Q: Which surface does this antibody Fv cover on its target, a bacterial rhodanese domain-containing protein?
Target: MEFEITVIEAFERMQKSEELQLLDLRPAQDFQKKSIPGFVNLPMSELSAELGQLGGKKTTLLLCEDGSKSHQARVLLEACGYPSLVIRGGMKDWEGIIEPALGDI
Starting design: VH: EVQLQQSGPELEKPGASVKISCMASGYTSTKVLYNWVKQSNGKSLEWIGNIYTGNDNIRYNQKFKDKATLTVDKSSSTAYMQLKSLTSEDSAVYYCARMDFDGENGDPMEYWGQGTSVTVSS VL: DIVMTQSPATLSVTPGDRVSLSCRASQSVGLDLHWYQQKSHESPRLLIKYASQSVIPSRFSGSGSGSDFTLSINSVEPEDVGVYYCQNLGRTPYTFGSGTKLEIK

The predicted pose of the binder on its target:
Amino acid sequence: MEFEITVIEAFERMQKSEELQLLDLRPAQDFQKKSIPGFVNLPMSELSAELGQLGGKKTTLLLCEDGSKSHQARVLLEACGYPSLVIRGGMKDWEGIIEPALGDI
Amino acid sequence: EVQLQQSGPELEKPGASVKISCMASGYTSTKVLYNWVKQSNGKSLEWIGNIYTGNDNIRYNQKFKDKATLTVDKSSSTAYMQLKSLTSEDSAVYYCARMDFDGENGDPMEYWGQGTSVTVSS
Amino acid sequence: DIVMTQSPATLSVTPGDRVSLSCRASQSVGLDLHWYQQKSHESPRLLIKYASQSVIPSRFSGSGSGSDFTLSINSVEPEDVGVYYCQNLGRTPYTFGSGTKLEIK
């Protein structure tokens, strides 16, 4: 089974109105500077304390800066019964791949 | 620092049950993941299962689902594993390993108990 | 179950050598792989998490992704004697490799 997806795959699933939970694990200050519409900030440092706000059966997409922290979060979420996927490359890949495809510059 | 102290060695007869404890001390989070691992012949490591103390969710290796039962006592910060219907194949060292999720920047920290030897007479 | 294959089974080295230990997964585990060291009569000890994240700054480093992973020791010391295990964290059961025993000549 897959445990990560690309930013392209994540974007496509988000466009399909799929029932997803979109979590941004970056620190709050990074989220406040720049965030992807639809993502909710739940910093990695707060994740274990705040798991109760997640929907039980929705697939959670996990975003961090470069994808590395999201693998740690996935282990926790799966152990808690929350299906989850790592967004490969995190915010860096989103900025490098998705944002140019959406804009004309 | 978190330390895990497991219960002492067990010598049992075939068909018996044993309950191994794993008590956490030091600064401890209340929401942690306890894993249990079997080591046979001082070599082979097998993951048995885990239990998350935040919502009591339990996952088993299918191989062990009818052998092991995982529980926690949150008030004493103690995890337990019960092994039932013991056979000589259950003779091994059993470890608890605990992952805390409240490290710096949310980095998980992993701690291991000293192991519990279980010997089942033939 | 994902089978984790480690090679070599035993590695005999001279102090100061740079060595590499191999771990291959039968199916992709992404970055969800840990490396452990177990010294005689001790519990396993986590060295590397998520393929490449060192737990303590040290002579140990990890690399690889997907199904092929390497643990490197840049200058072996006598205290490094022990057995090294990789573990799949990609999906349950979280299987271990059979280990590589490191010996000093």

A: A mostly helical patch, including S48, A49, L51 and the stretch from K69 to C80. Target residues have no prefix, while H: and L: mark the binder's heavy and light chains, each numbered sequentially. All structures and changes in binding here are computed, not measured.

Q: Round 1 makes H:N57I and H:D107Q. How would affinity compare with the starting design?

A: It is predicted to be lower. H:N57 hydrogen-bonds to the A79 backbone, and H:D107 forms a salt bridge with K69. Isoleucine cannot make that bond and glutamine lacks the charge, but no reliable pose emerges to show which matters.

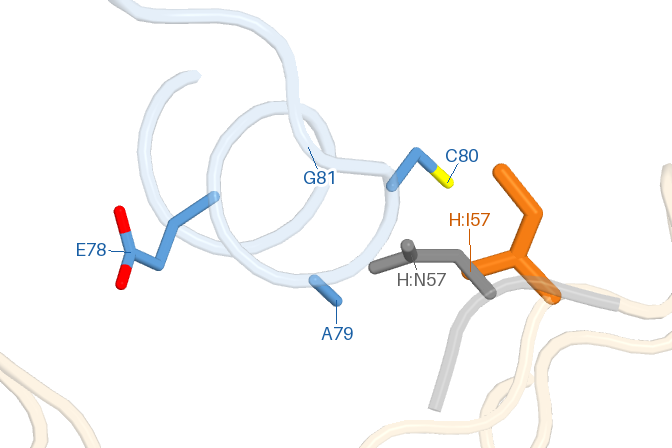
H:N57I beside A79 and C80, with the old side chain gray, the new one orange and target residues blue. Each close-up shows one of several predicted models, with close polar atoms joined by dashes; the discussion ignores those that don't recur across predictions.

Q: What is the binding consequence of H:F101A with L:Y50K in round 2?

A: Modelled binding is about unaltered, so neither is kept. H:F101 rested on L76, whereas alanine meets S48. L:Y50 lay against H71, Q72 and V75, whereas lysine bonds to the H71 backbone. The pose shifts, and new heavy-chain hydrogen bonds around A79, C80 and Y82 may offset the lost packing.

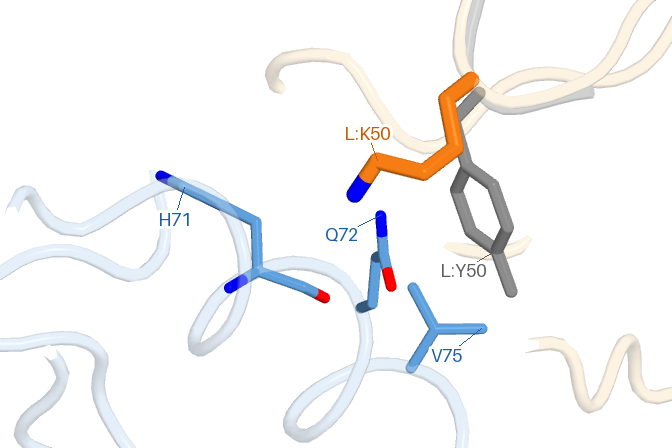
L:Y50K near H71, Q72 and V75, with the old binder laid onto the new pose.

Q: Consider H:Y52S with H:F101L for round 3. Do they raise, lower or preserve binding?

A: They are predicted to lower it. H:Y52 bonds to the S48 backbone and covers L51, L76 and C80, a span serine cannot match. Removing both rings plausibly leaves this nonpolar patch underfilled, though the new pose is uncertain.

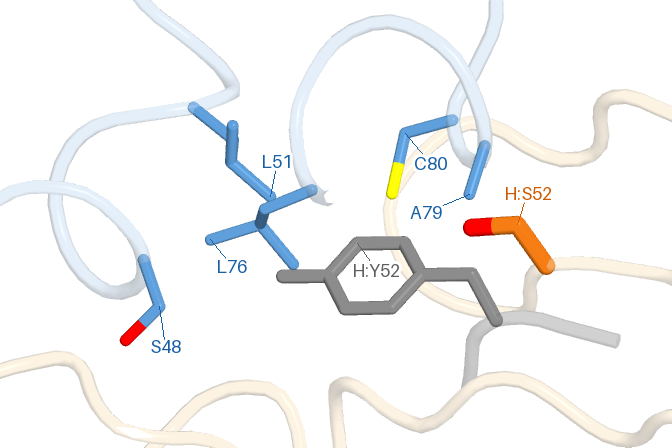
H:Y52S among S48, L51, L76 and C80.

Q: Imagine H:P108Y with L:Q53L in round 4. How would affinity compare?

A: Lower affinity is expected. Both original residues meet Q72, the proline by packing and the glutamine by a hydrogen bond. Tyrosine may crowd the site and leucine cannot make the bond, but without a dependable pose these are guesses.

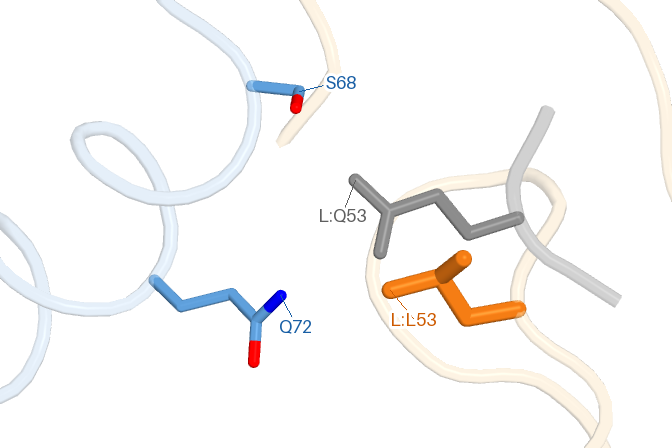
L:Q53L near S68 and Q72.

Q: What follows from H:N105D with L:Y50L in round 5?

A: Enhanced binding is predicted, and this becomes the working design. H:N105 only grazed M44, S45 and K69, while aspartate bonds to K69 through its own backbone, and its charge may suit that lysine. L:L50 keeps contact with H71 and Q72 but leaves V75. Either edit could be responsible.

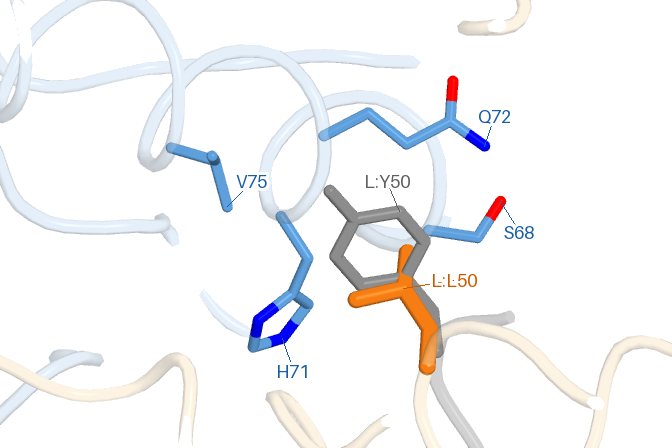
L:Y50L beside H71, Q72 and V75.

Q: Do H:Y52E and L:G90N, in round 6, raise, lower or preserve binding?

A: They lower it sharply in the prediction, with no trustworthy pose. Glutamate would bring charge to the nonpolar patch that H:Y52 covers. L:G90 bonds to R74 through its backbone, which an added side chain might disturb.

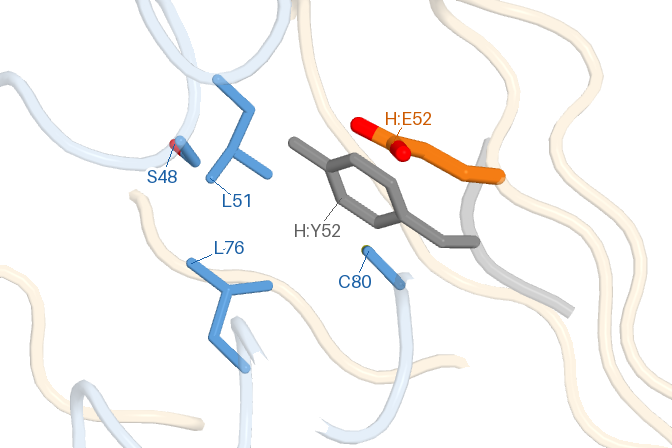
H:Y52E among S48, L51, L76 and C80.

Q: Round 7 differs from the working design only by L:L50M. How would affinity compare?

A: Predicted affinity is much higher, and the edit is carried forward. Methionine lies against H71 and Q72 as leucine did, but L:D32 now packs against H71 and L:H34 gains a hydrogen bond to Q72. The flexible, unbranched side chain probably lets its neighbours settle closer.

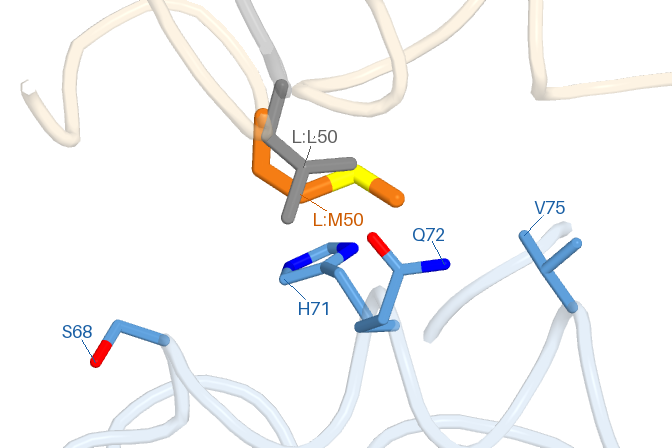
L:L50M beside H71 and Q72.

Q: How would you summarise H:K31N with L:Q53E in round 8?

A: Modelled binding is reduced. H:K31 leaned on A49 and bonded to S48 through its own backbone, while asparagine bonds to the S48 backbone and loses A49. L:Q53, by now bonded to the S68 backbone, becomes a glutamate bonded to Q72. The bond from L:H34 to Q72 also disappears.

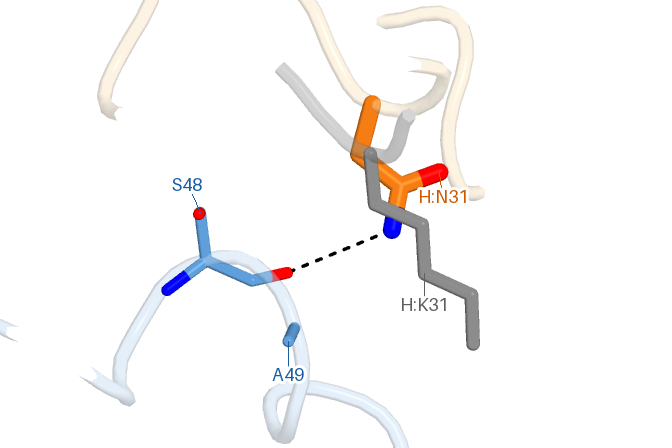
H:K31N beside S48 and A49.

Q: Consider L:M50Y with L:Q53E for round 9. Which way does binding move?

A: Far down, by prediction. Tyrosine still meets H71 and Q72, but glutamate again trades S68 for Q72, and L:H34 loses its bond. The drop exceeds that of round 8, which shared L:Q53E, suggesting that the rigid ring fits less well than methionine.

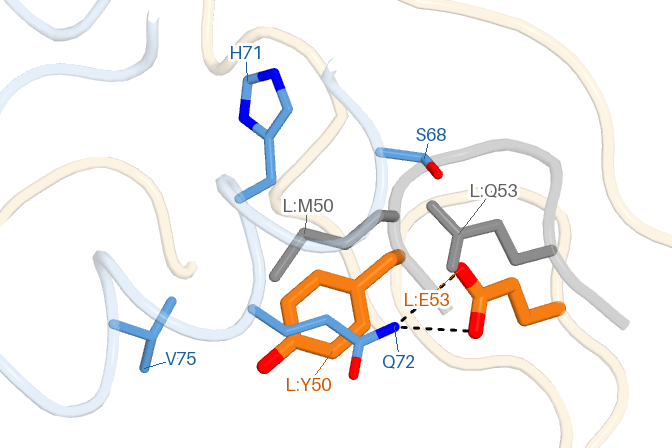
L:M50Y and L:Q53E near S68, H71 and Q72.

Q: Imagine H:N57V alone in round 10. How would affinity compare?

A: Computed affinity is much lower. Asparagine bonded to the A79 backbone and rested on C80, while valine hardly reaches either. This helix end appears to need a hydrogen-bond donor of suitable length, which also fits round 1.

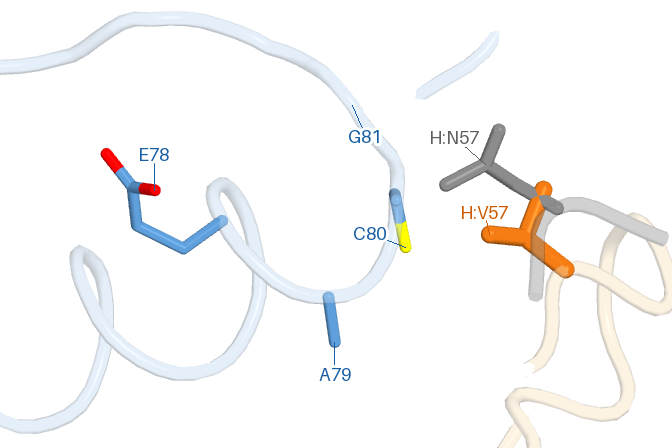
H:N57V beside A79 and C80.

Q: What is the consequence of H:F101I in round 11?

A: Greatly reduced binding is predicted. Phenylalanine now spans M44, S48 and L76, and isoleucine misses M44. L:H34 also loses Q72, and L:R91 loses F3. The ring's reach seems to support this pose, while the alanine tolerated in round 2 came with another edit and a shifted pose.

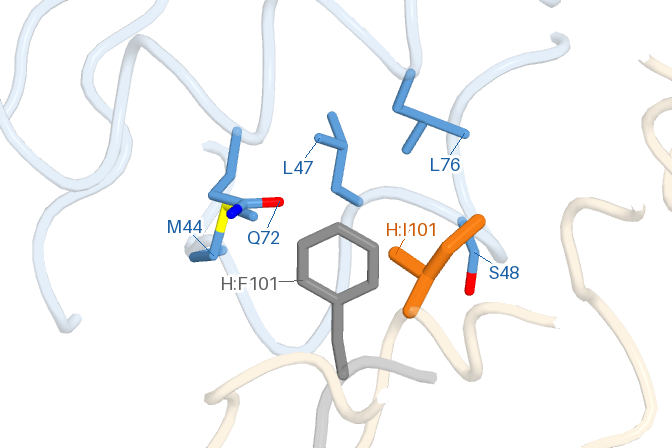
H:F101I among M44, S48 and L76.

Q: Do H:V32L and H:R59S, in round 12, raise, lower or preserve binding?

A: They roughly preserve it in the model and are not kept. H:V32 only brushed S48, and H:R59 bonded to the E78 backbone. Neither replacement holds a steady contact. L:S28 gains packing on E2 while L:D32 loses it on H71. The arginine's bond looks dispensable.

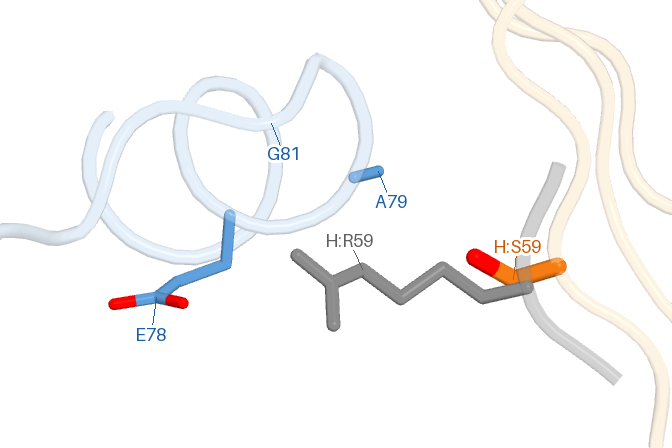
H:R59S near E78 and A79.

Q: Round 13 makes L:Q53E by itself. How would affinity compare?

A: It is predicted to be lower. Glutamine's amide can donate a hydrogen bond to the S68 backbone carbonyl, which charged glutamate cannot, and the new bond to Q72 apparently fails to compensate. This edit could explain the decline in round 8, but probably only part of that in round 9.

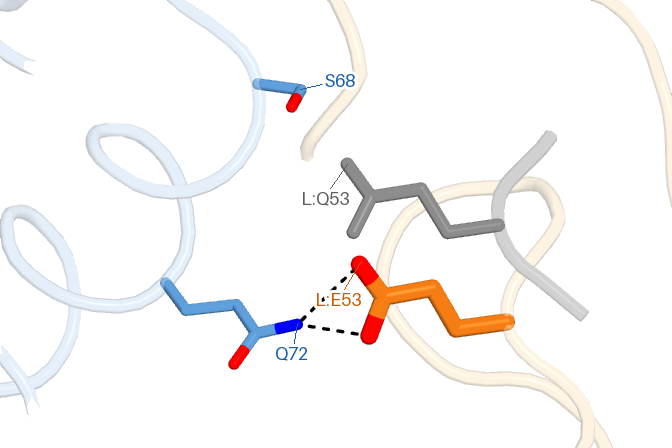
L:Q53E between S68 and Q72.

Q: What follows from H:N57K with L:D32L in round 14?

A: Modelled binding is greatly reduced. Lysine keeps C80 but loses the A79 bond. Leucine touches F3, H71 and R74, but forfeits aspartate's hydrogen bond to H71 and salt bridge with R74. The backbones of L:L89 and L:G90 also release R74. Packing seems a poor substitute, though the two edits' effects cannot be separated.

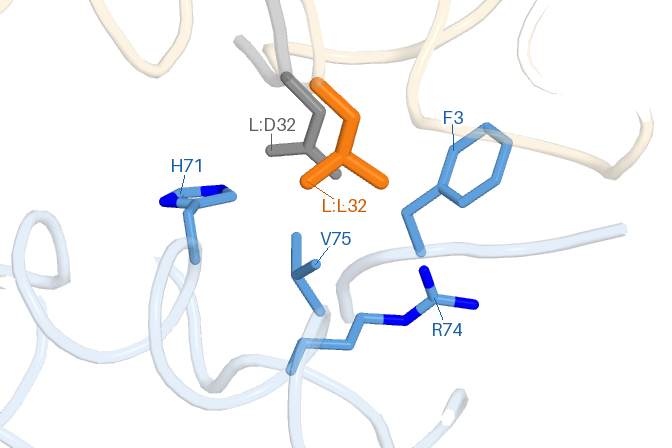
L:D32L among F3, H71 and R74.

Q: Consider H:V32Q with H:R59Q for round 15. What happens to binding?

A: It is predicted to rise, and both edits join the working design. H:Q32 skims S48 as valine did. H:Q59 gives up the E78 bond and rests against A79, while L:D32 loses its packing on H71. These contacts do not clearly explain the gain.

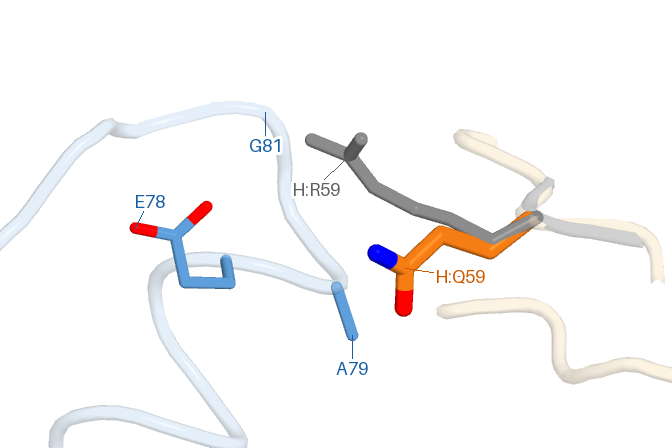
H:R59Q near E78 and A79.

Q: Imagine H:G103L with H:D105G in round 16. How would affinity compare?

A: Lower affinity is expected, so neither is kept. Leucine is as marginal to S45 as glycine was, and H:G105 loses the backbone bond to K69, although L:D32 regains its packing on H71. Moving a glycine may reshape the loop, and the lost charge may also matter.

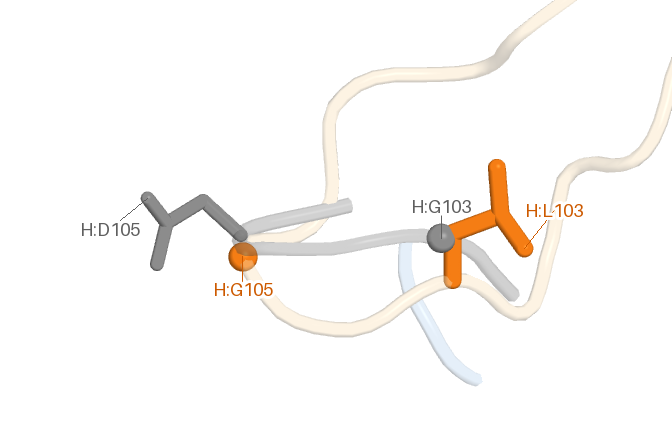
H:D105G and H:G103L, with no target residue close enough to be drawn.

Q: Which design is best overall?

A: The one from round 15, carrying H:V32Q, H:R59Q, H:N105D and L:Y50M. It is predicted to bind far better than the start, with a confidently modelled interface.
Its sequence: VH: EVQLQQSGPELEKPGASVKISCMASGYTSTKQLYNWVKQSNGKSLEWIGNIYTGNDNIQYNQKFKDKATLTVDKSSSTAYMQLKSLTSEDSAVYYCARMDFDGEDGDPMEYWGQGTSVTVSS VL: DIVMTQSPATLSVTPGDRVSLSCRASQSVGLDLHWYQQKSHESPRLLIKMASQSVIPSRFSGSGSGSDFTLSINSVEPEDVGVYYCQNLGRTPYTFGSGTKLEIK

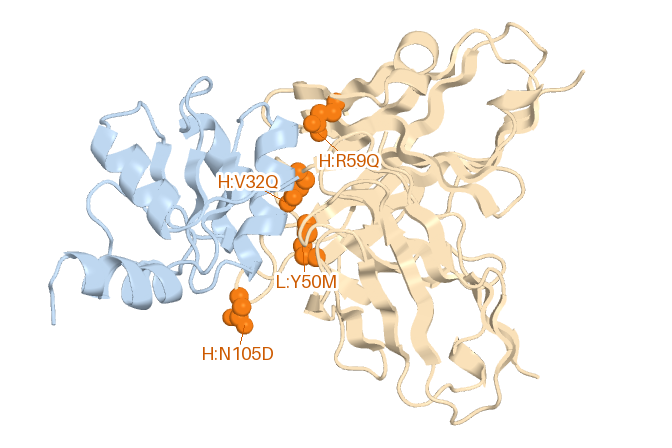
The final complex, target pale blue and binder pale orange, with side chains that differ from the start as orange spheres.

Q: What does this target want from a binder?

A: Single edits give the clearest evidence. The predictions favor flexible methionine at L:50 against H71 and Q72, glutamine at L:53 for the S68 backbone, asparagine at H:57 for the A79 backbone, and phenylalanine at H:101 reaching M44 and L76. They disfavor glutamate at L:53 and beta-branched replacements at H:57 and H:101.

Paired edits suggest, less firmly, keeping tyrosine at H:52 over L51 and C80, aspartate at L:32 for H71 and R74, aspartate at H:105 near K69, and glutamines at H:32 and H:59. Avoid shrinking or charging H:52, and avoid trading the polar bonds around R74 for nonpolar bulk.